# Nanobody swaps against a Streptomyces NIPSNAP family protein

The target is a NIPSNAP family protein from Streptomyces, or possibly one domain of it.

Target sequence: MITCVVEYTIDAAKIDAFERFAERWMTLVEEHGGTHHGYFLPAEGASDKALALFSFPSLAAYERYRELFGRHPDFVAADRIRDDSGCVLRYERTFMRPLLPRRD

Starting nanobody (VHH): QVQLVESGGGLVQAGGSLRLSCAASGYLSDLERVGWYRQAPGKERELVAGIYTGSGITYYADSVKGRFTISRDNAKNTVYLQMNSLKPEDTAVYYCAAQGLGRISVLYWGQGTQVTVSS

Modelled complex:
Amino acid sequence: MITCVVEYTIDAAKIDAFERFAERWMTLVEEHGGTHHGYFLPAEGASDKALALFSFPSLAAYERYRELFGRHPDFVAADRIRDDSGCVLRYERTFMRPLLPRRD
Amino acid sequence: QVQLVESGGGLVQAGGSLRLSCAASGYLSDLERVGWYRQAPGKERELVAGIYTGSGITYYADSVKGRFTISRDNAKNTVYLQMNSLKPEDTAVYYCAAQGLGRISVLYWGQGTQVTVSS
């Protein structure tokens, strides 16, 4: 299992649009073979940083998921939230091996 | 890294046309999508048009639908914005922006080109 960590720099004045963007993408990941661990929004400290974590069984599974980008209508609609609002200024993706607490 | 250079801006009378170009320093195939944005003085930057470089799917702001056309030329690594039936409210600085396909992606912005539409 591999976890994608996305570090966002956002326009803090557009946090409501970023939340709509995040809600849509959490759904898309879950619907298309991934597990989303959530978005983490500014609370204290930097007002323009956010984080998202989601996992796929492998990088190959993630690459197959990426084939939907710019093709599937729901993915295009999610991209429009970002593009229309300008809520995301930049982002960086890093793939990491998860080490998660045990849950019964 | 991708560098983006806009050109084709200028002064035009209302009803006229301009074609903006966005030349990329890398291959368009290394990008997921390219968009045109504009910012008028005292206003927020807004989306004008976008294109997915793989699928070729395009999308437009409601204010420009039917007047503006986004296109690409992969051989020249260039994205174009054809602007027809220009109006004074189209006056703005126009920016090209691109999103890369890599695992580490950043949104790259051009420097902008001024479009002024006189009445």

The site includes a loop (F69 to R71), a helical stretch (V76 to D84) and a strand (L89 to R93). Numbering runs sequentially along each chain, without an antibody scheme, and every swap is in the binder. All structures and outcomes here are model predictions, with no binding measured experimentally.

The starting nanobody, which the model cannot place confidently, is the first working design.

## G to N at position 54, S to W at position 105

This variant is far superior by the score and becomes the working design. A confident pose appears, with N54 in CDR2 against target R71. In CDR3, W105 lies against target R82 and V88 through Y91, hydrogen bonding backbone to backbone with Y91. The large ring plausibly anchors the loop, though the two swaps are not separated here.

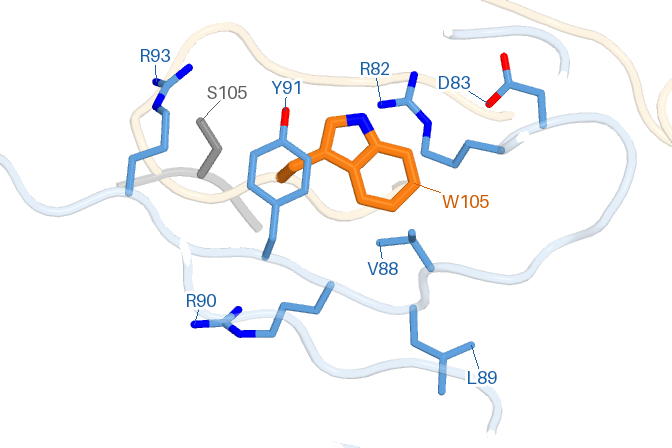
S to W at position 105 near target R82 and V88 through Y91, with the old side chain gray, the new one orange and target residues blue. In every panel, a dashed line is a polar contact in that particular model; the text counts only contacts that most of the models share.

## R to I at position 33

The swap is superior by the score and is kept. In CDR1, R33 forms a salt bridge with target D83 but sits near the like-charged R82, whereas I33 only grazes them. Binder Y59 and Q99 gain hydrogen bonds to target D83, and Q99 another to R82. Relieving repulsion probably outweighs losing the bridge.

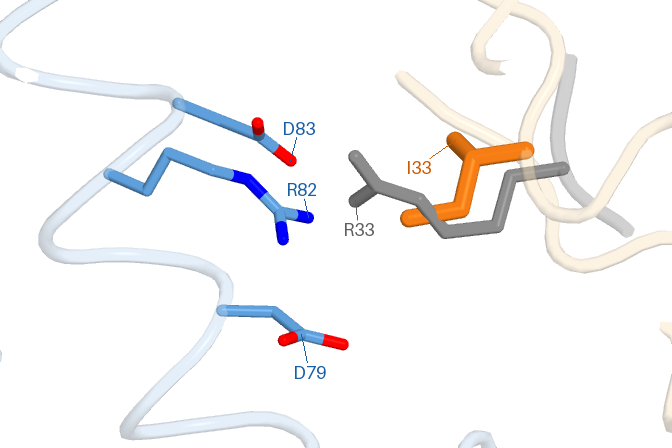
R to I at position 33 beside target D79, R82 and D83.

## Y to H at position 52

By the score, this variant is far inferior. Y52 in CDR2 rests on target G70, V76 and D79 and hydrogen bonds to D79. With histidine no reliable pose remains, perhaps because the shorter side chain cannot do both jobs.

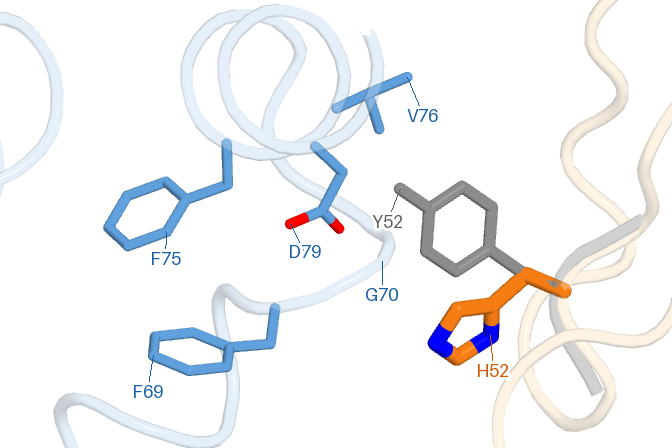
Y to H at position 52, overlaid on the earlier pose near target G70, V76 and D79.

## Y to E at position 59, R to L at position 103

The pair is far inferior by the score, and the placement becomes uncertain. Binder Y59 had leaned on target R80 and bonded to D83, an acid that could repel glutamate. Binder R103 had paired its backbone with target R93. Either swap could be responsible.

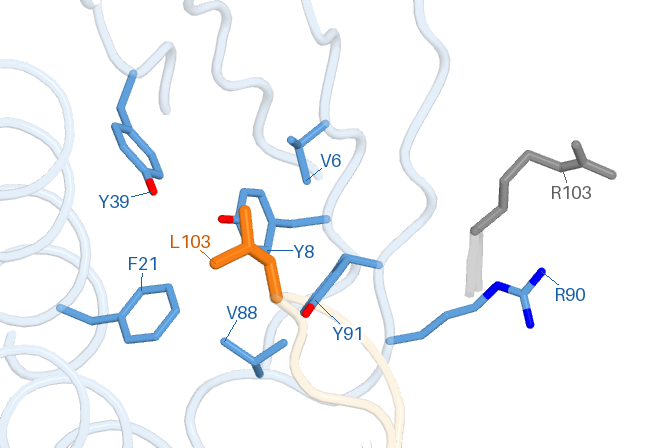
R to L at position 103, overlaid on the earlier pose near target V88, R90 and Y91.

## S to V at position 55, R to A at position 103

This combination is far inferior by the score and has no dependable pose. Binder S55 touches target R71 and hydrogen bonds to the G70 backbone, which valine's side chain cannot do. Alanine could in principle keep the backbone bond to target R93, but its share of the loss is unknown.

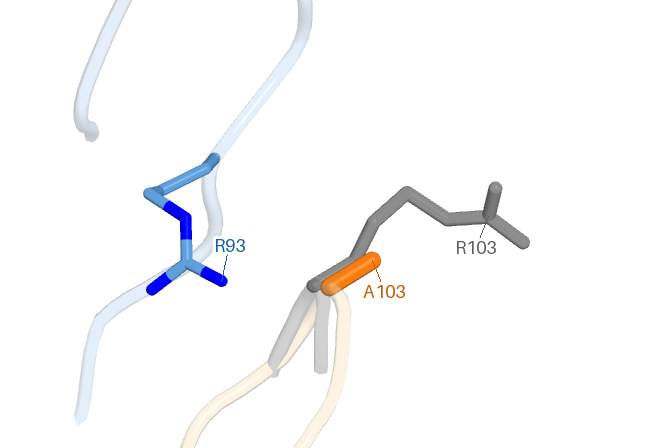
R to A at position 103, overlaid on the earlier pose beside target R93.

## Y to Q at position 52

Glutamine is far inferior by the score, leaving the binder without a settled position. It can donate a hydrogen bond but has no ring to lay on target G70 and V76, so polarity alone seems insufficient.

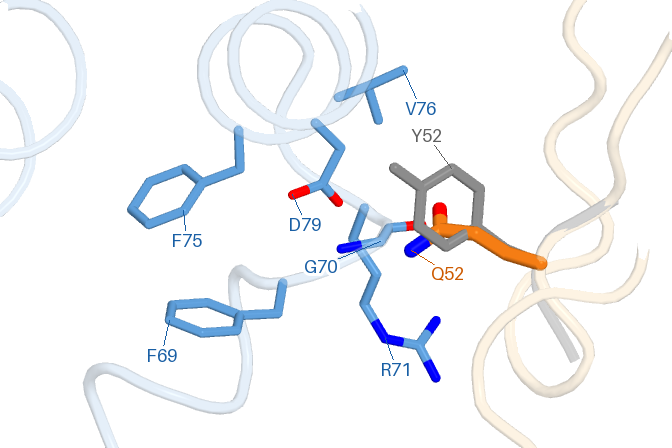
Y to Q at position 52, overlaid on the earlier pose near target G70, V76 and D79.

## W to S at position 105

Restoring serine is far inferior by the score. The confident pose disappears even with binder N54 present, which isolates the importance of W105. Serine is presumably too small to span target R82 and V88 through Y91.

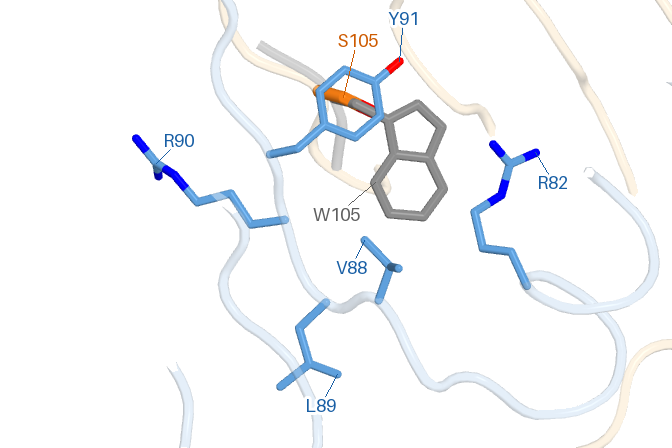
W to S at position 105 beside target R82 and V88 through Y91.

## R to W at position 103, I to W at position 104

The double swap is inferior by the score. Binder W103 keeps the backbone bond to target R93 and adds contact with F95, while W104 retains isoleucine's contact with target E92 but loses R90. Extra bulk may fit this strand poorly.

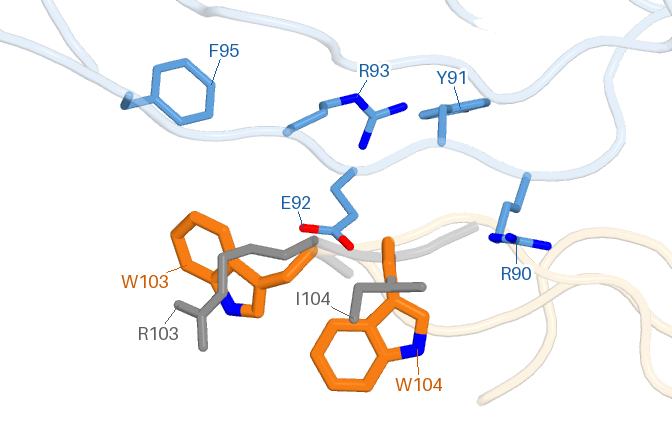
R to W at position 103 and I to W at position 104 along target R90 through R93 and F95.

## I to T at position 33, I to T at position 57

Superior by the score, this variant becomes the working design. Binder T33 makes no lasting target contact. In CDR2, T57 trades isoleucine's packing on target R71 for a hydrogen bond to the G70 backbone, and N54 gains a backbone bond to R71. Binder Y52 stops packing on target D79, and Y59 loses its bond to D83. A better polar match to the loop may explain the gain, though neither swap is tested alone.

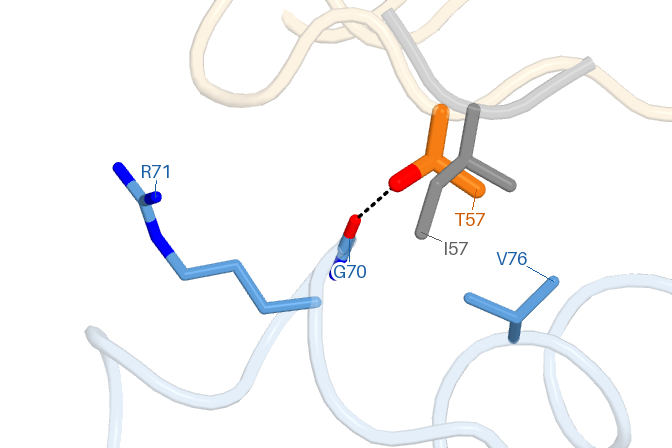
I to T at position 57 near target G70, R71 and V76.

## Y to N at position 52, G to L at position 102

Together these are far inferior by the score, with no trustworthy pose. Asparagine removes the ring from target G70 and V76, echoing earlier losses at position 52. Leucine might also crowd the spot where binder G102's backbone bonds to target R93.

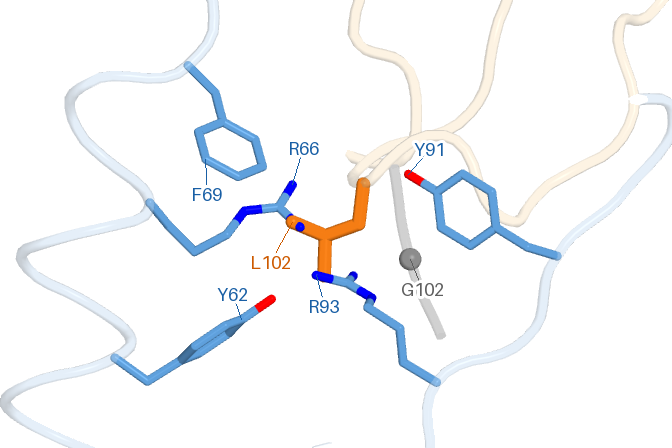
G to L at position 102, overlaid on the earlier pose near target R66, Y91 and R93.

## S to I at position 55

Isoleucine is inferior by the score. It touches target G70 and R71 but gives up serine's hydrogen bond to G70. Binder N54 also loses its bonds to target F69 and R71, and V106 leaves R90. A small hydroxyl side chain appears to support the neighboring bonds.

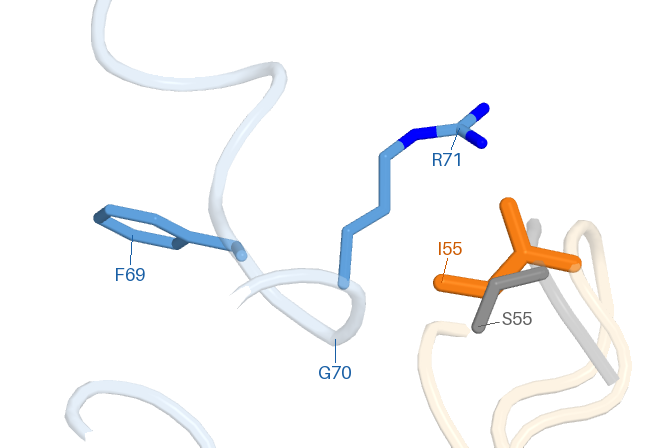
S to I at position 55 beside target F69, G70 and R71.

## E to M at position 32, Y to R at position 52

The variant is far inferior by the score and cannot be placed reliably. Methionine removes a like charge near target D79, and arginine could pair with that acid, yet these possibilities do not rescue it. Losing binder Y52 is the likelier cause, given the earlier swaps there.

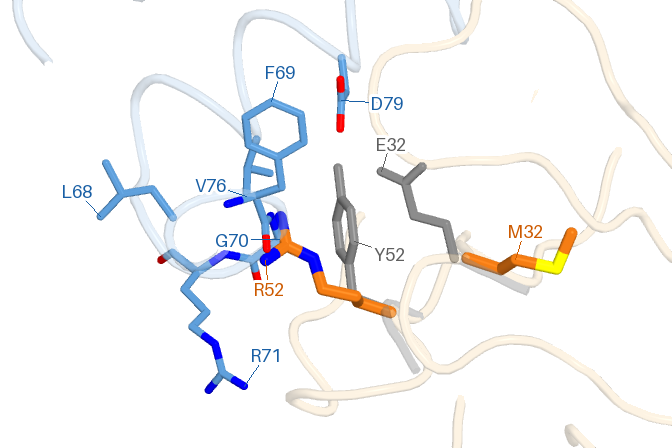
E to M at position 32 and Y to R at position 52, overlaid on the earlier pose near target G70, V76 and D79.

## L to Q at position 101

This swap is about level by the score and is not kept. Binder L101 bonds to target R93 through its backbone, while Q101 has no persistent contact. That bond seems dispensable.

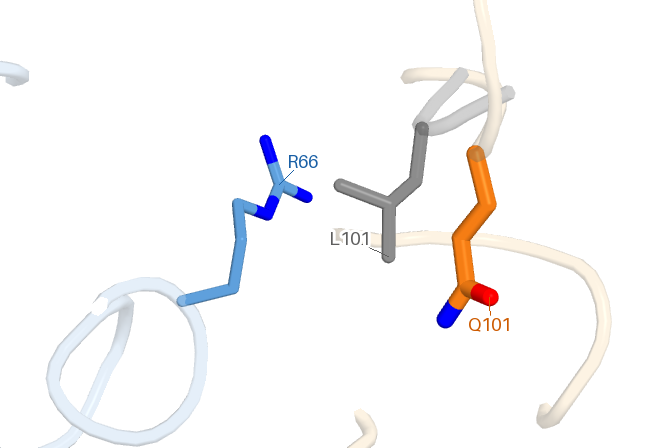
L to Q at position 101 near target R66.

## G to S at position 102, I to N at position 104

The result is inferior by the score. Binder S102 preserves the backbone bond to target R93, but N104 only brushes Y91 and E92, where isoleucine sat against R90 and E92. Binder R103 also loses the packing and salt bridge it has with target E92 in the working design. Reduced hydrophobic contact at 104 is a plausible, unisolated cause.

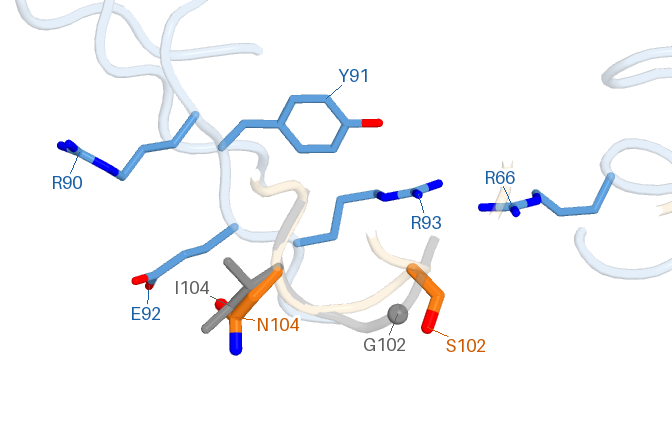
G to S at position 102 and I to N at position 104 along target R90 through R93.

## Q to H at position 99, W to E at position 105

By the score the pair is far inferior, and no convincing pose survives. Binder Q99 had hydrogen bonded to target R82 and D83. Glutamate at 105 complements the nearby target arginines in charge but lacks tryptophan's broad surface, which alone could explain the loss.

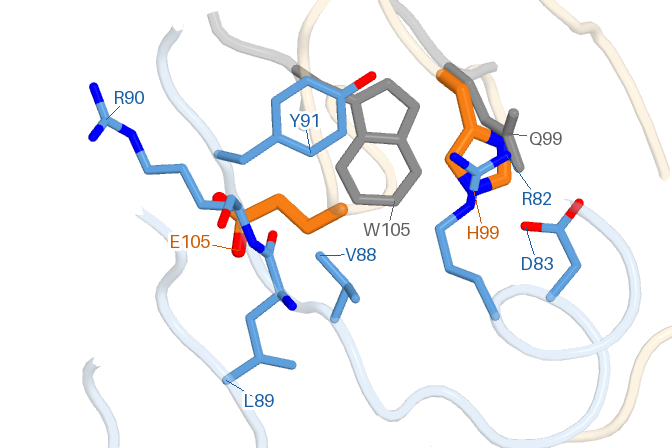
Q to H at position 99 and W to E at position 105, overlaid on the earlier pose near target R82, D83 and Y91.

## N to L at position 54, W to M at position 105

This variant is far inferior by the score. Binder L54 loses asparagine's hydrogen bonds to target F69 and R71. M105 keeps the backbone bond and packing with target Y91 but misses R82 and V88 through R90. Both CDR2 and CDR3 lose contacts, so both swaps may contribute.

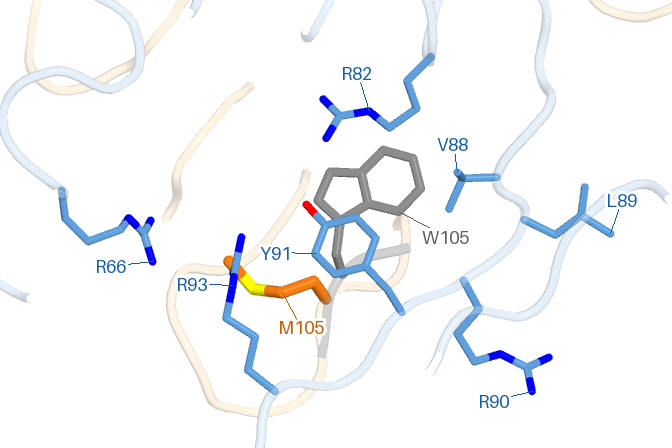
W to M at position 105 near target R82 and V88 through Y91.

## Y to F at position 52

Phenylalanine is far inferior by the score. Its ring still rests on target G70 and V76, but without the hydroxyl there is no bond to D79. In the binder framework, E44 loses its salt bridge with target K14, and Y60 its backbone bond to R80. The hydroxyl may help orient the whole nanobody.

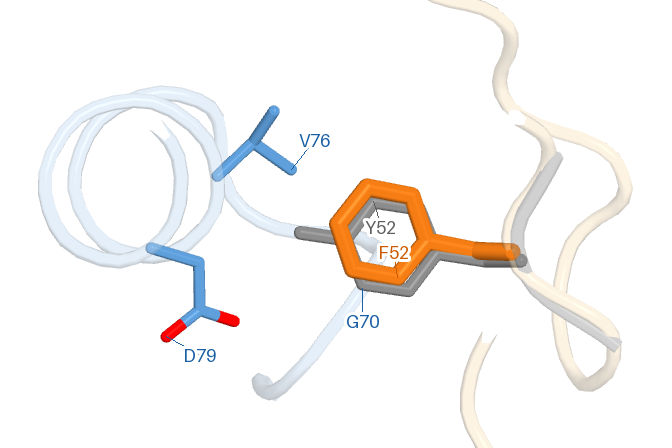
Y to F at position 52 beside target G70, V76 and D79.

## The resulting design

The best design carries R to T at position 33, G to N at position 54, I to T at position 57 and S to W at position 105. It is far superior to the start by the score, with a confidently predicted interface.

Final sequence: QVQLVESGGGLVQAGGSLRLSCAASGYLSDLETVGWYRQAPGKERELVAGIYTNSGTTYYADSVKGRFTISRDNAKNTVYLQMNSLKPEDTAVYYCAAQGLGRIWVLYWGQGTQVTVSS

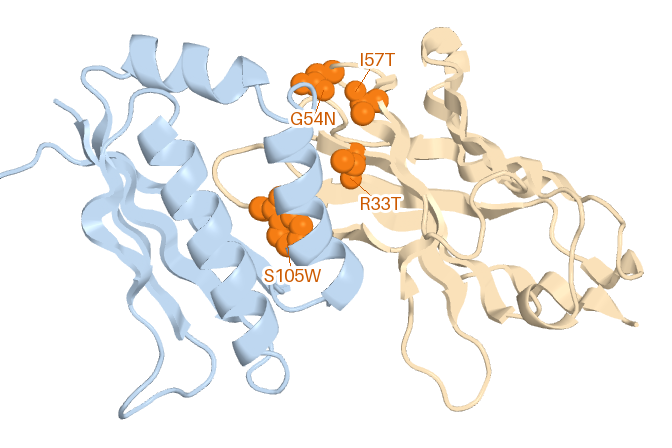
The final complex, with the target pale blue, the binder pale orange and side chains that differ from the start as orange spheres.

## What the target wants

The predictions favor two aromatic anchors on the binder. W105 covers target R82 and V88 through Y91, while Y52 combines a ring on target G70 and V76 with a hydroxyl for D79. Every tested replacement of either is in a far inferior variant.

Around them, the models prefer small polar side chains at binder 54, 55 and 57, bonding to the backbone of target F69 through R71. Along the target strand, they favor keeping binder R103 for E92 and I104 for packing, though the evidence comes from paired swaps. Binder Q99 bridges target R82 and D83, and position 101 tolerates glutamine.

The predictions argue against arginine at binder 33, greasy side chains in place of S55, and paired tryptophans at 103 and 104.